Client: What surface of the target, barrier-to-autointegration factor-like protein, does this antibody Fv cover?

Target: MEFRGSVTNEFSKGKEYYEAETMTNTSQKHKNFVGEPMKEKSVKELAGIGIVLGGRLEEKGFLKAKDVLGQFLLLKQDRDSFKNWLHQVCFARNKQSEDCYRCLREWCDSFI

Starting design: VH: QVQLVQSGAEVKKPGASVKVSCKASGYTFTDDPISWVRQAPGQGLEWMGVIYGGGFTYYAQKLQGRVTMTTDTSTSTAYMELRSLRSDDTAVYYCARLVDSGMDVWGQGTTVTVSS VL: DIQMTQSPSSLSASVGDRVTITCRASEDIDDYLSWYQQKPGKAPKLLIYAADDLETGVPSRFSGSGSGTDFTLTISSLQPEDFATYYCQQDNDMVTFGQGTKLEIK

Structure prediction before any mutation:
Amino acid sequence: MEFRGSVTNEFSKGKEYYEAETMTNTSQKHKNFVGEPMKEKSVKELAGIGIVLGGRLEEKGFLKAKDVLGQFLLLKQDRDSFKNWLHQVCFARNKQSEDCYRCLREWCDSFI
Amino acid sequence: QVQLVQSGAEVKKPGASVKVSCKASGYTFTDDPISWVRQAPGQGLEWMGVIYGGGFTYYAQKLQGRVTMTTDTSTSTAYMELRSLRSDDTAVYYCARLVDSGMDVWGQGTTVTVSS
Amino acid sequence: DIQMTQSPSSLSASVGDRVTITCRASEDIDDYLSWYQQKPGKAPKLLIYAADDLETGVPSRFSGSGSGTDFTLTISSLQPEDFATYYCQQDNDMVTFGQGTKLEIK
């Protein structure tokens, strides 16, 4: 399994990355998403999903956030399973997949 | 070893179309999208859009309706076509591989001159 | 569209100086920010991705910082080859470039 782009930099930064995530902000994208029903929102409205990952997801048929939610629920909301799937389907890196996981987990806590 | 090589310079009249090619080598073409960026003389960089290996696209809102991006996976080549050219479309047009949070490989640029 | 505003538009500095260039996003883009260097007649070159990660082969005198809306590119000790125009770019929602910062070496 190969990570894309700057794998070495992403890996070597991983420890600082986790600390920043646990001590700091949820993004405005995260806050906007979890504050209301997702309805027909695009995958790019999920935290951690920018244009690169969003386009890869859409090309594989995951057009809307609810499509990714479907996969998340199928994986029983398991953090590592979901992050691995997101890496496999769109090459998400650790921070991106963690952000997306937390976004969906919190949304589910509020709405299902 | 990753390389993007673009087609040569073009001179066009207003109202015409231009199609620029971008041949990729050194990686699996369909794994990473190709972004198109232009730069008018003396100006900054302007994003035009992106095409993914399966043909999915996003276009910049200002160019929606005038731009079409396509790929030929058998030749690892991306294409950008801009229609209804105006003099302010005079620019250098770049293709670039868009990866996680950046464009890590760029083509050499294709100068398109639109003059009456 | 997310707007990216760079400051300053241009600056002059001497070899050995520490230089900072800032970039502000009109909305939170987390760390979906990259920095590019462009020399006259050449394609842009990626320097920094994910706000603070150095691209392979880029000298360690370049560094990036920030998240959310405010970002900084720093050159710790300016070299003659650093004369260029610098661009920031977001790819959180579509892609937008800053207007550029021209760095002139005295």

Consultant: It covers a mostly helical patch with a hydrophobic centre, target Ile51 and Val52. Around it lie the target's acidic Glu58 and Glu59 and basic Lys29, Lys44, Arg56, Arg93 and Lys95. All structures and effects on binding here are computed, not measured. HC and LC mark the antibody's heavy and light chains, each numbered sequentially.

Client: What does HC proline 33 to tyrosine do?

Consultant: Predicted binding is much weaker. HC Pro33, in CDR-H1, only grazes target Arg56. The variant cannot be placed reliably on the target, so crowding by the larger ring is only a guess.

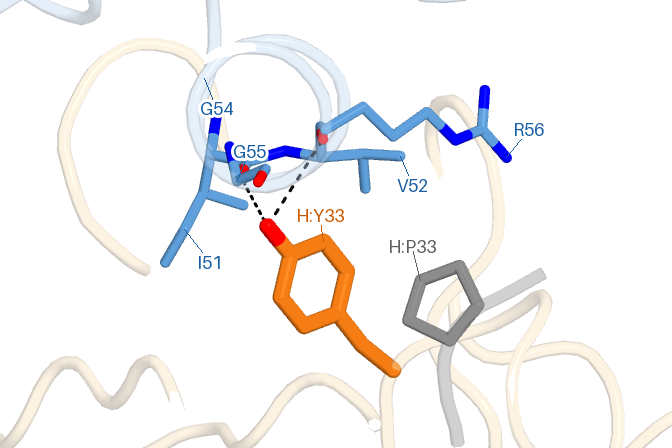
HC proline 33 to tyrosine near target Val52 and Arg56, with the old side chain gray, the new one orange and target residues blue. The close-ups each come from a single predicted structure, whose polar contacts are dashed; some don't hold up in repeat predictions, and the text doesn't count them.

Client: And HC aspartate 100 to asparagine, in CDR-H3?

Consultant: Expected affinity is about the same. The amide gives up a salt bridge to target Arg93 but rests against that residue, keeps the hydrogen bond to target Gln96 and adds one to the backbone of target Phe91. These contacts may offset the lost charge. The parent sequence, meaning the best design so far, stays as it is.

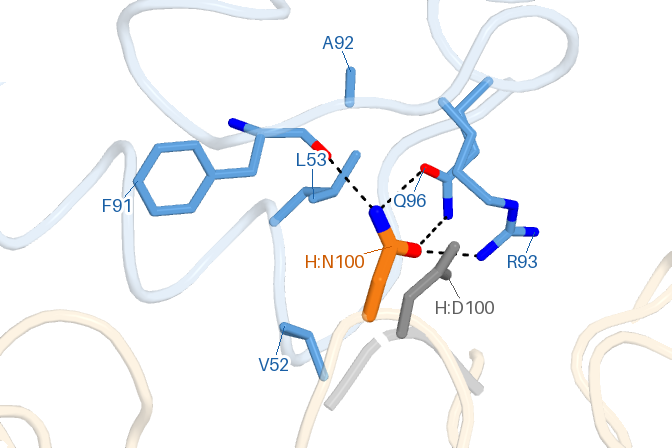
HC aspartate 100 to asparagine, with target Phe91, Arg93 and Gln96.

Client: What about HC tyrosine 58 to lysine with LC asparagine 92 to aspartate?

Consultant: The pair is expected to enhance affinity. HC Tyr58 hydrogen-bonds to target Lys44 and Glu58, whereas the lysine forms a salt bridge with that glutamate and still lies against target Ile51. LC Asp92 turns a hydrogen bond with target Lys29 into a salt bridge and adds a backbone hydrogen bond to target Ile51. Better charge matching probably helps, though neither substitution is isolated. Both enter the parent sequence.

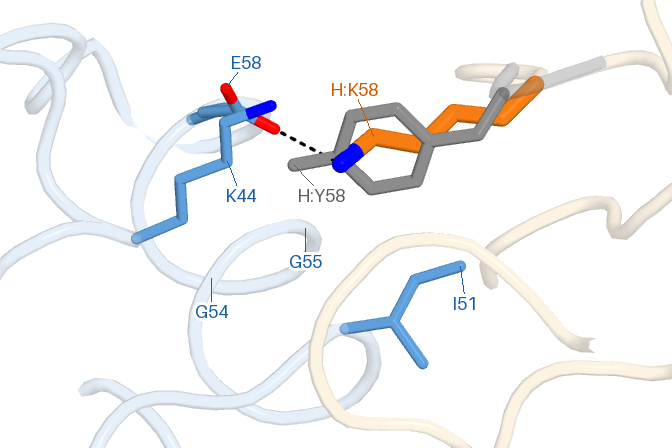
HC tyrosine 58 to lysine, with target Lys44, Ile51 and Glu58.

Client: How does HC tyrosine 52 to histidine fare alongside LC aspartate 92 to leucine?

Consultant: There is a large predicted loss. In CDR-H2, histidine loses the tyrosine's contact with target Val52 and its hydrogen bond to the backbone of target Ile51. The leucine still reaches target Lys29 but cannot pair with its charge. Either change could be responsible, and neither is kept.

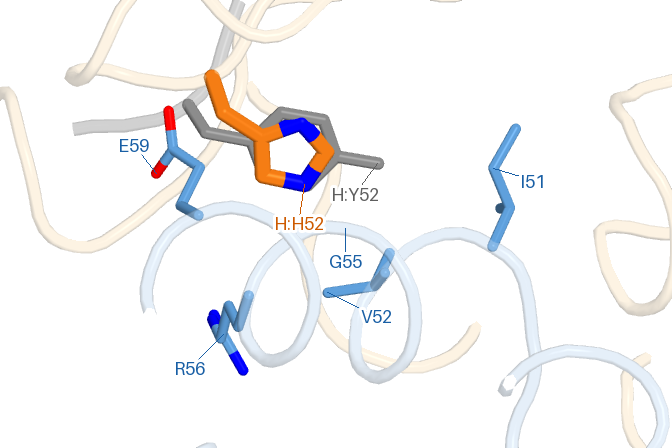
HC tyrosine 52 to histidine, with target Ile51, Val52, Gly55 and Glu59.

Client: And HC glycine 54 to proline with HC leucine 98 to phenylalanine?

Consultant: This variant is predicted to impair binding severely. Proline lacks a backbone NH, and the hydrogen bonds from HC positions 54 and 55 to target Glu59 both disappear. HC Phe98 touches target Ile51 as well as Val52, but HC Tyr52 loses its own contact with that valine. A distorted loop or a crowded centre could explain the result.

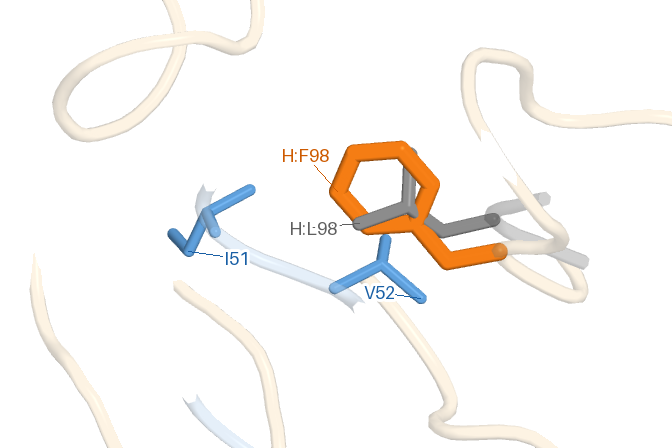
HC leucine 98 to phenylalanine, with target Ile51 and Val52.

Client: What follows from HC tyrosine 52 to asparagine plus LC aspartate 28 to histidine?

Consultant: They are expected to reduce affinity sharply. In the parent sequence, HC Tyr52 covers target Val52 and Gly55, while LC Asp28 hydrogen-bonds to the backbone of target Gln28. Losing the aromatic cover may matter, but the modelled complex is too uncertain to show new contacts.

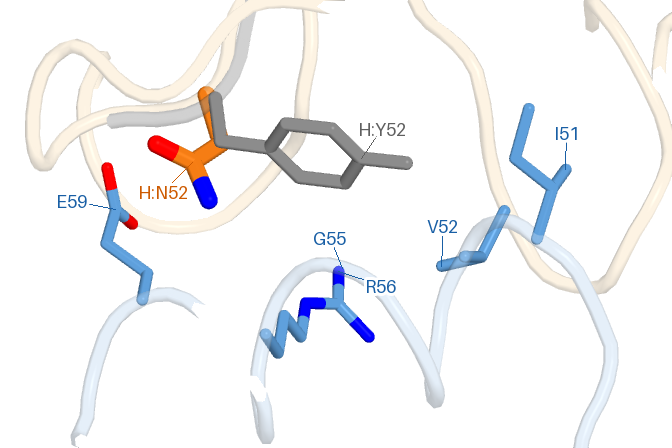
HC tyrosine 52 to asparagine, overlaid on the parent's pose near target Ile51, Val52 and Gly55.

Client: What about HC phenylalanine 56 to tyrosine with LC aspartate 91 to asparagine?

Consultant: Predicted binding is essentially unchanged, so neither is adopted. The ring still lies along target Gly55, Glu58 and Glu59, and gains a hydrogen bond to target Glu58. LC Asn91 loses some packing but keeps the backbone hydrogen bond to target Ile51, which needs no side-chain charge.

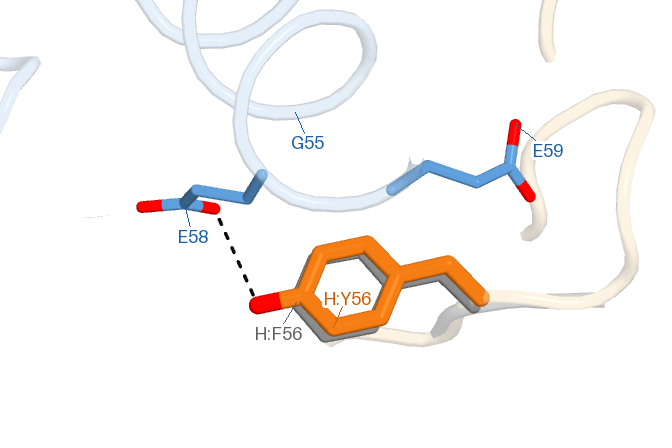
HC phenylalanine 56 to tyrosine, with target Gly55, Glu58 and Glu59.

Client: And HC phenylalanine 56 to isoleucine with LC aspartate 92 to proline?

Consultant: The predicted loss is large. Isoleucine no longer reaches target Gly55, and proline forfeits both the salt bridge to target Lys29 and the backbone bond to target Ile51. HC Pro33 and HC Tyr52 also lose contact with target Val52, suggesting that the disturbance spreads.

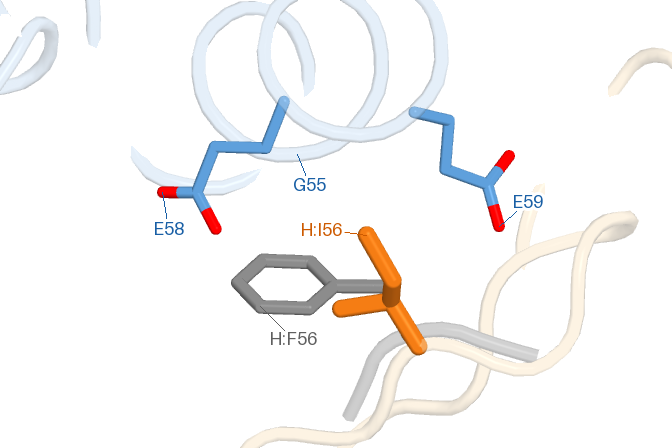
HC phenylalanine 56 to isoleucine near target Gly55, Glu58 and Glu59, with the parent overlaid on the new pose.

Client: How about LC aspartate 91 to alanine and LC aspartate 93 to asparagine, both in CDR-L3?

Consultant: Expected affinity holds level, and the parent sequence stands. LC Ala91 preserves the backbone bond to target Ile51. LC Asn93 loses the aspartate's salt bridge to target Lys44, while LC Met94 settles against target Ile51. That bridge seems either dispensable or compensated for.

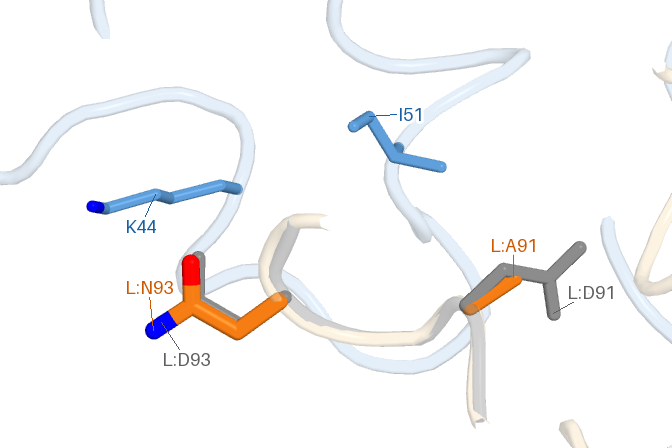
LC aspartate 91 to alanine and LC aspartate 93 to asparagine near target Lys44 and Ile51, with the parent overlaid on the new pose.

Client: What of HC glycine 53 to asparagine with LC aspartate 93 to tyrosine?

Consultant: Predicted binding is far weaker. The tyrosine touches target Lys44 without a salt bridge, and HC position 53 only brushes target Glu59 before and after. Since the previous variant tolerates losing that bridge, the contacts explain little. Tyrosine's bulk or a need for glycine in the loop might be involved.

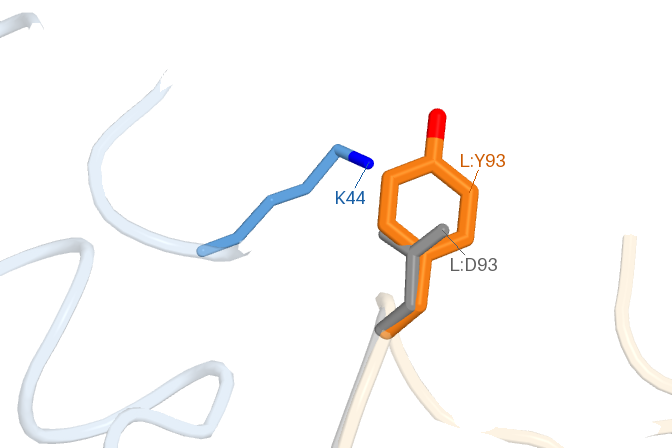
LC aspartate 93 to tyrosine near target Lys44, with the parent overlaid on the new pose.

Client: And HC tyrosine 52 to phenylalanine with HC valine 99 to threonine?

Consultant: This variant is predicted to improve binding. HC Phe52 gives up the hydrogen bond to target Ile51 but stays on target Val52 and Gly55 and adds target Arg56. HC Thr99, like the valine, scarcely meets target Val52, while neighbouring HC Asp100 gains packing against target Gln96. The ring appears to matter more than its hydroxyl, although the credit cannot be divided. Both substitutions carry forward.

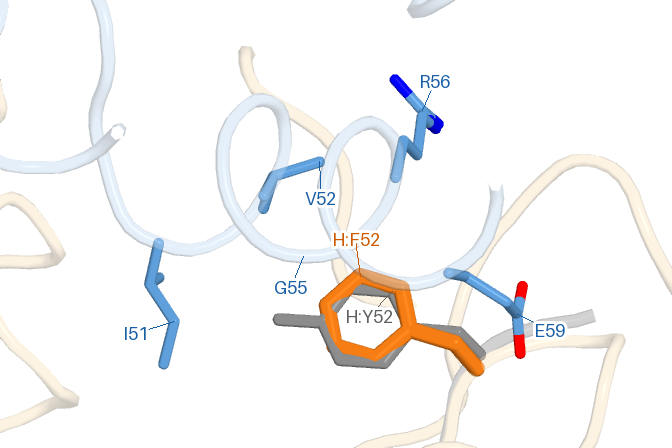
HC tyrosine 52 to phenylalanine, with target Ile51, Val52, Gly55 and Arg56.

Client: What does HC phenylalanine 56 to leucine do?

Consultant: It brings a predicted gain and joins the parent sequence. Leucine keeps the ring's contacts with target Gly55, Glu58 and Glu59. HC Phe52 now reaches target Glu59, LC Asp31 meets target Lys95 and LC Tyr32 rests on target Gly48, although LC Asp93 loses packing against target Lys44. The smaller side chain may let the whole antibody seat better.

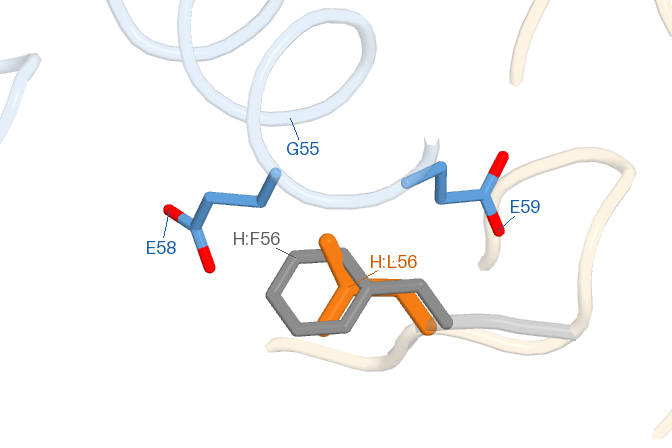
HC phenylalanine 56 to leucine, with target Gly55, Glu58 and Glu59.

Client: How does HC glycine 54 to aspartate fare with LC tyrosine 32 to phenylalanine?

Consultant: No clear change in affinity is predicted, and neither is kept. HC Asp54 puts a like charge beside target Glu59, which loses backbone hydrogen bonds from HC Gly55 and HC Leu56 but gains one from HC Gly53. LC Phe32 loses the hydrogen bond to target Gly48 yet still covers it and target Gly50. The shifted bonding may cushion these losses.

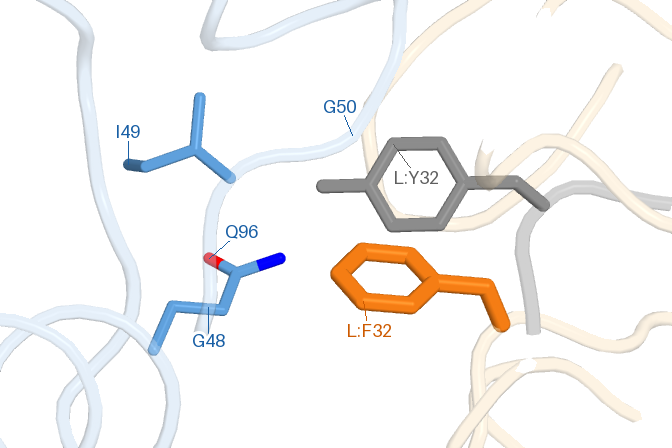
LC tyrosine 32 to phenylalanine, with target Gly48 and Gly50.

Client: And HC aspartate 31 to glutamate with HC glycine 55 to alanine?

Consultant: Predicted binding is much the same, leaving the parent sequence in place. HC Glu31 keeps the contact with target Phe91 and the hydrogen bond to target Arg56, and HC Ala55 still bonds to target Glu59. Both bonds use the antibody's backbone, which probably explains the tolerance.

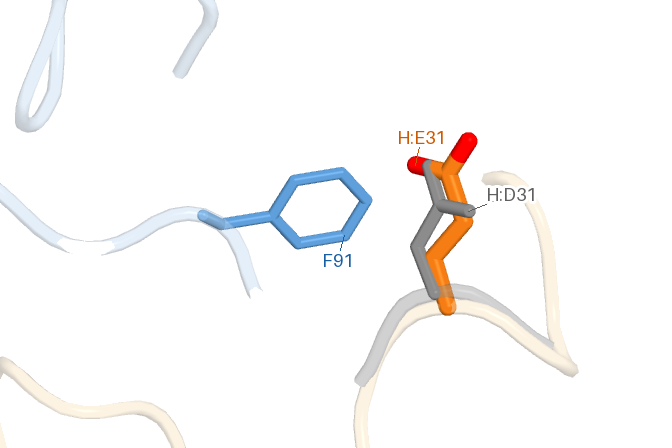
HC aspartate 31 to glutamate, with target Phe91.

Client: What about HC proline 33 to valine with HC leucine 56 to lysine?

Consultant: The pair is expected to reduce affinity. Valine largely loses the proline's contact with target Val52. Lysine gains a salt bridge to target Glu58 but leaves target Gly55. The new charge pair apparently cannot make up for poorer packing at one or both sites.

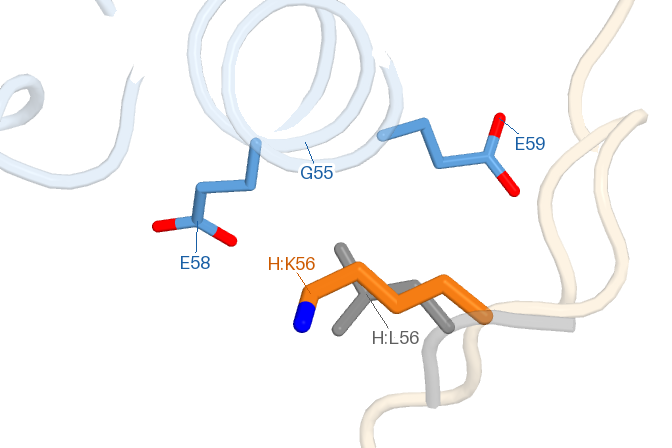
HC leucine 56 to lysine, with target Gly55, Glu58 and Glu59.

Client: And LC methionine 94 to tyrosine?

Consultant: Expected affinity hardly moves, so methionine stays. It only skims target Ile51, and tyrosine makes similarly faint contact with target Ile51 and Lys44, suggesting a peripheral position.

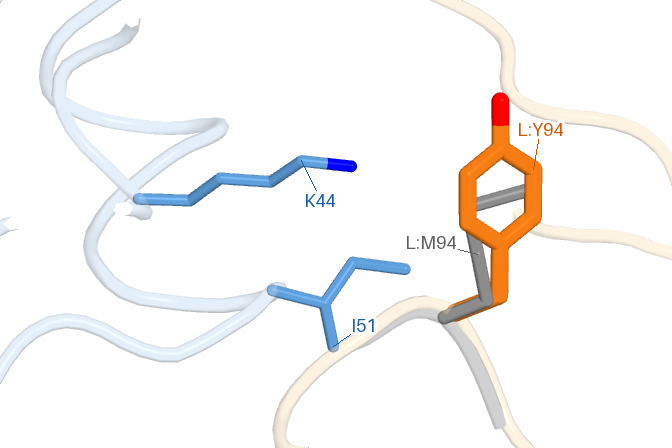
LC methionine 94 to tyrosine, with target Lys44 and Ile51.

Client: Which design is best overall?

Consultant: It carries HC Phe52, Leu56, Lys58 and Thr99 with LC Asp92, and its predicted binding is much stronger than the starting design's.

Final design: VH: QVQLVQSGAEVKKPGASVKVSCKASGYTFTDDPISWVRQAPGQGLEWMGVIFGGGLTKYAQKLQGRVTMTTDTSTSTAYMELRSLRSDDTAVYYCARLTDSGMDVWGQGTTVTVSS VL: DIQMTQSPSSLSASVGDRVTITCRASEDIDDYLSWYQQKPGKAPKLLIYAADDLETGVPSRFSGSGSGTDFTLTISSLQPEDFATYYCQQDDDMVTFGQGTKLEIK

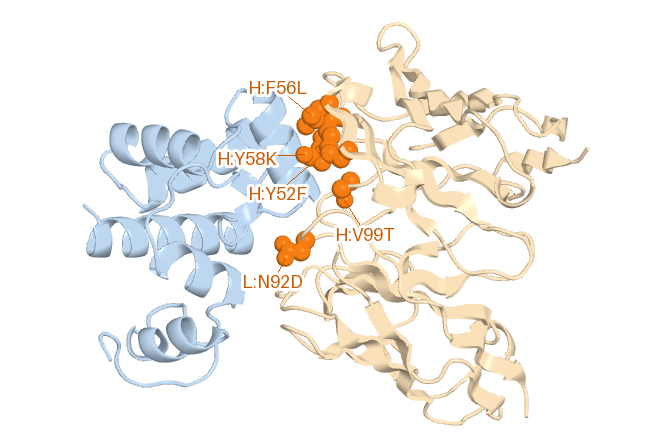
The whole final complex, with the target pale blue, the binder pale orange and side chains that differ from the start as orange spheres.

Client: So what does this target want from a binder?

Consultant: The predictions favor close hydrophobic cover of target Ile51, Val52 and Gly55. That means phenylalanine at HC 52 and leucine at HC 56, supported by HC Pro33, Trp47 and Leu98 and LC Val95. Around this centre they favor complementary charges, notably HC Lys58 facing target Glu58 together with LC Asp92 facing target Lys29. Backbone hydrogen bonds complete the fit, from CDR-H2 to target Glu59 and from LC positions 91 and 92 to target Ile51.

They argue against tyrosine at HC 33. With less certainty, because these substitutions come in pairs, they also disfavor proline at HC 54 or LC 92, smaller polar residues at HC 52, loss of the charge at LC 92, and added bulk at HC 53, HC 98 or LC 93. Valine at HC 33 and side chains at HC 56 that leave target Gly55 uncovered call for the same caution.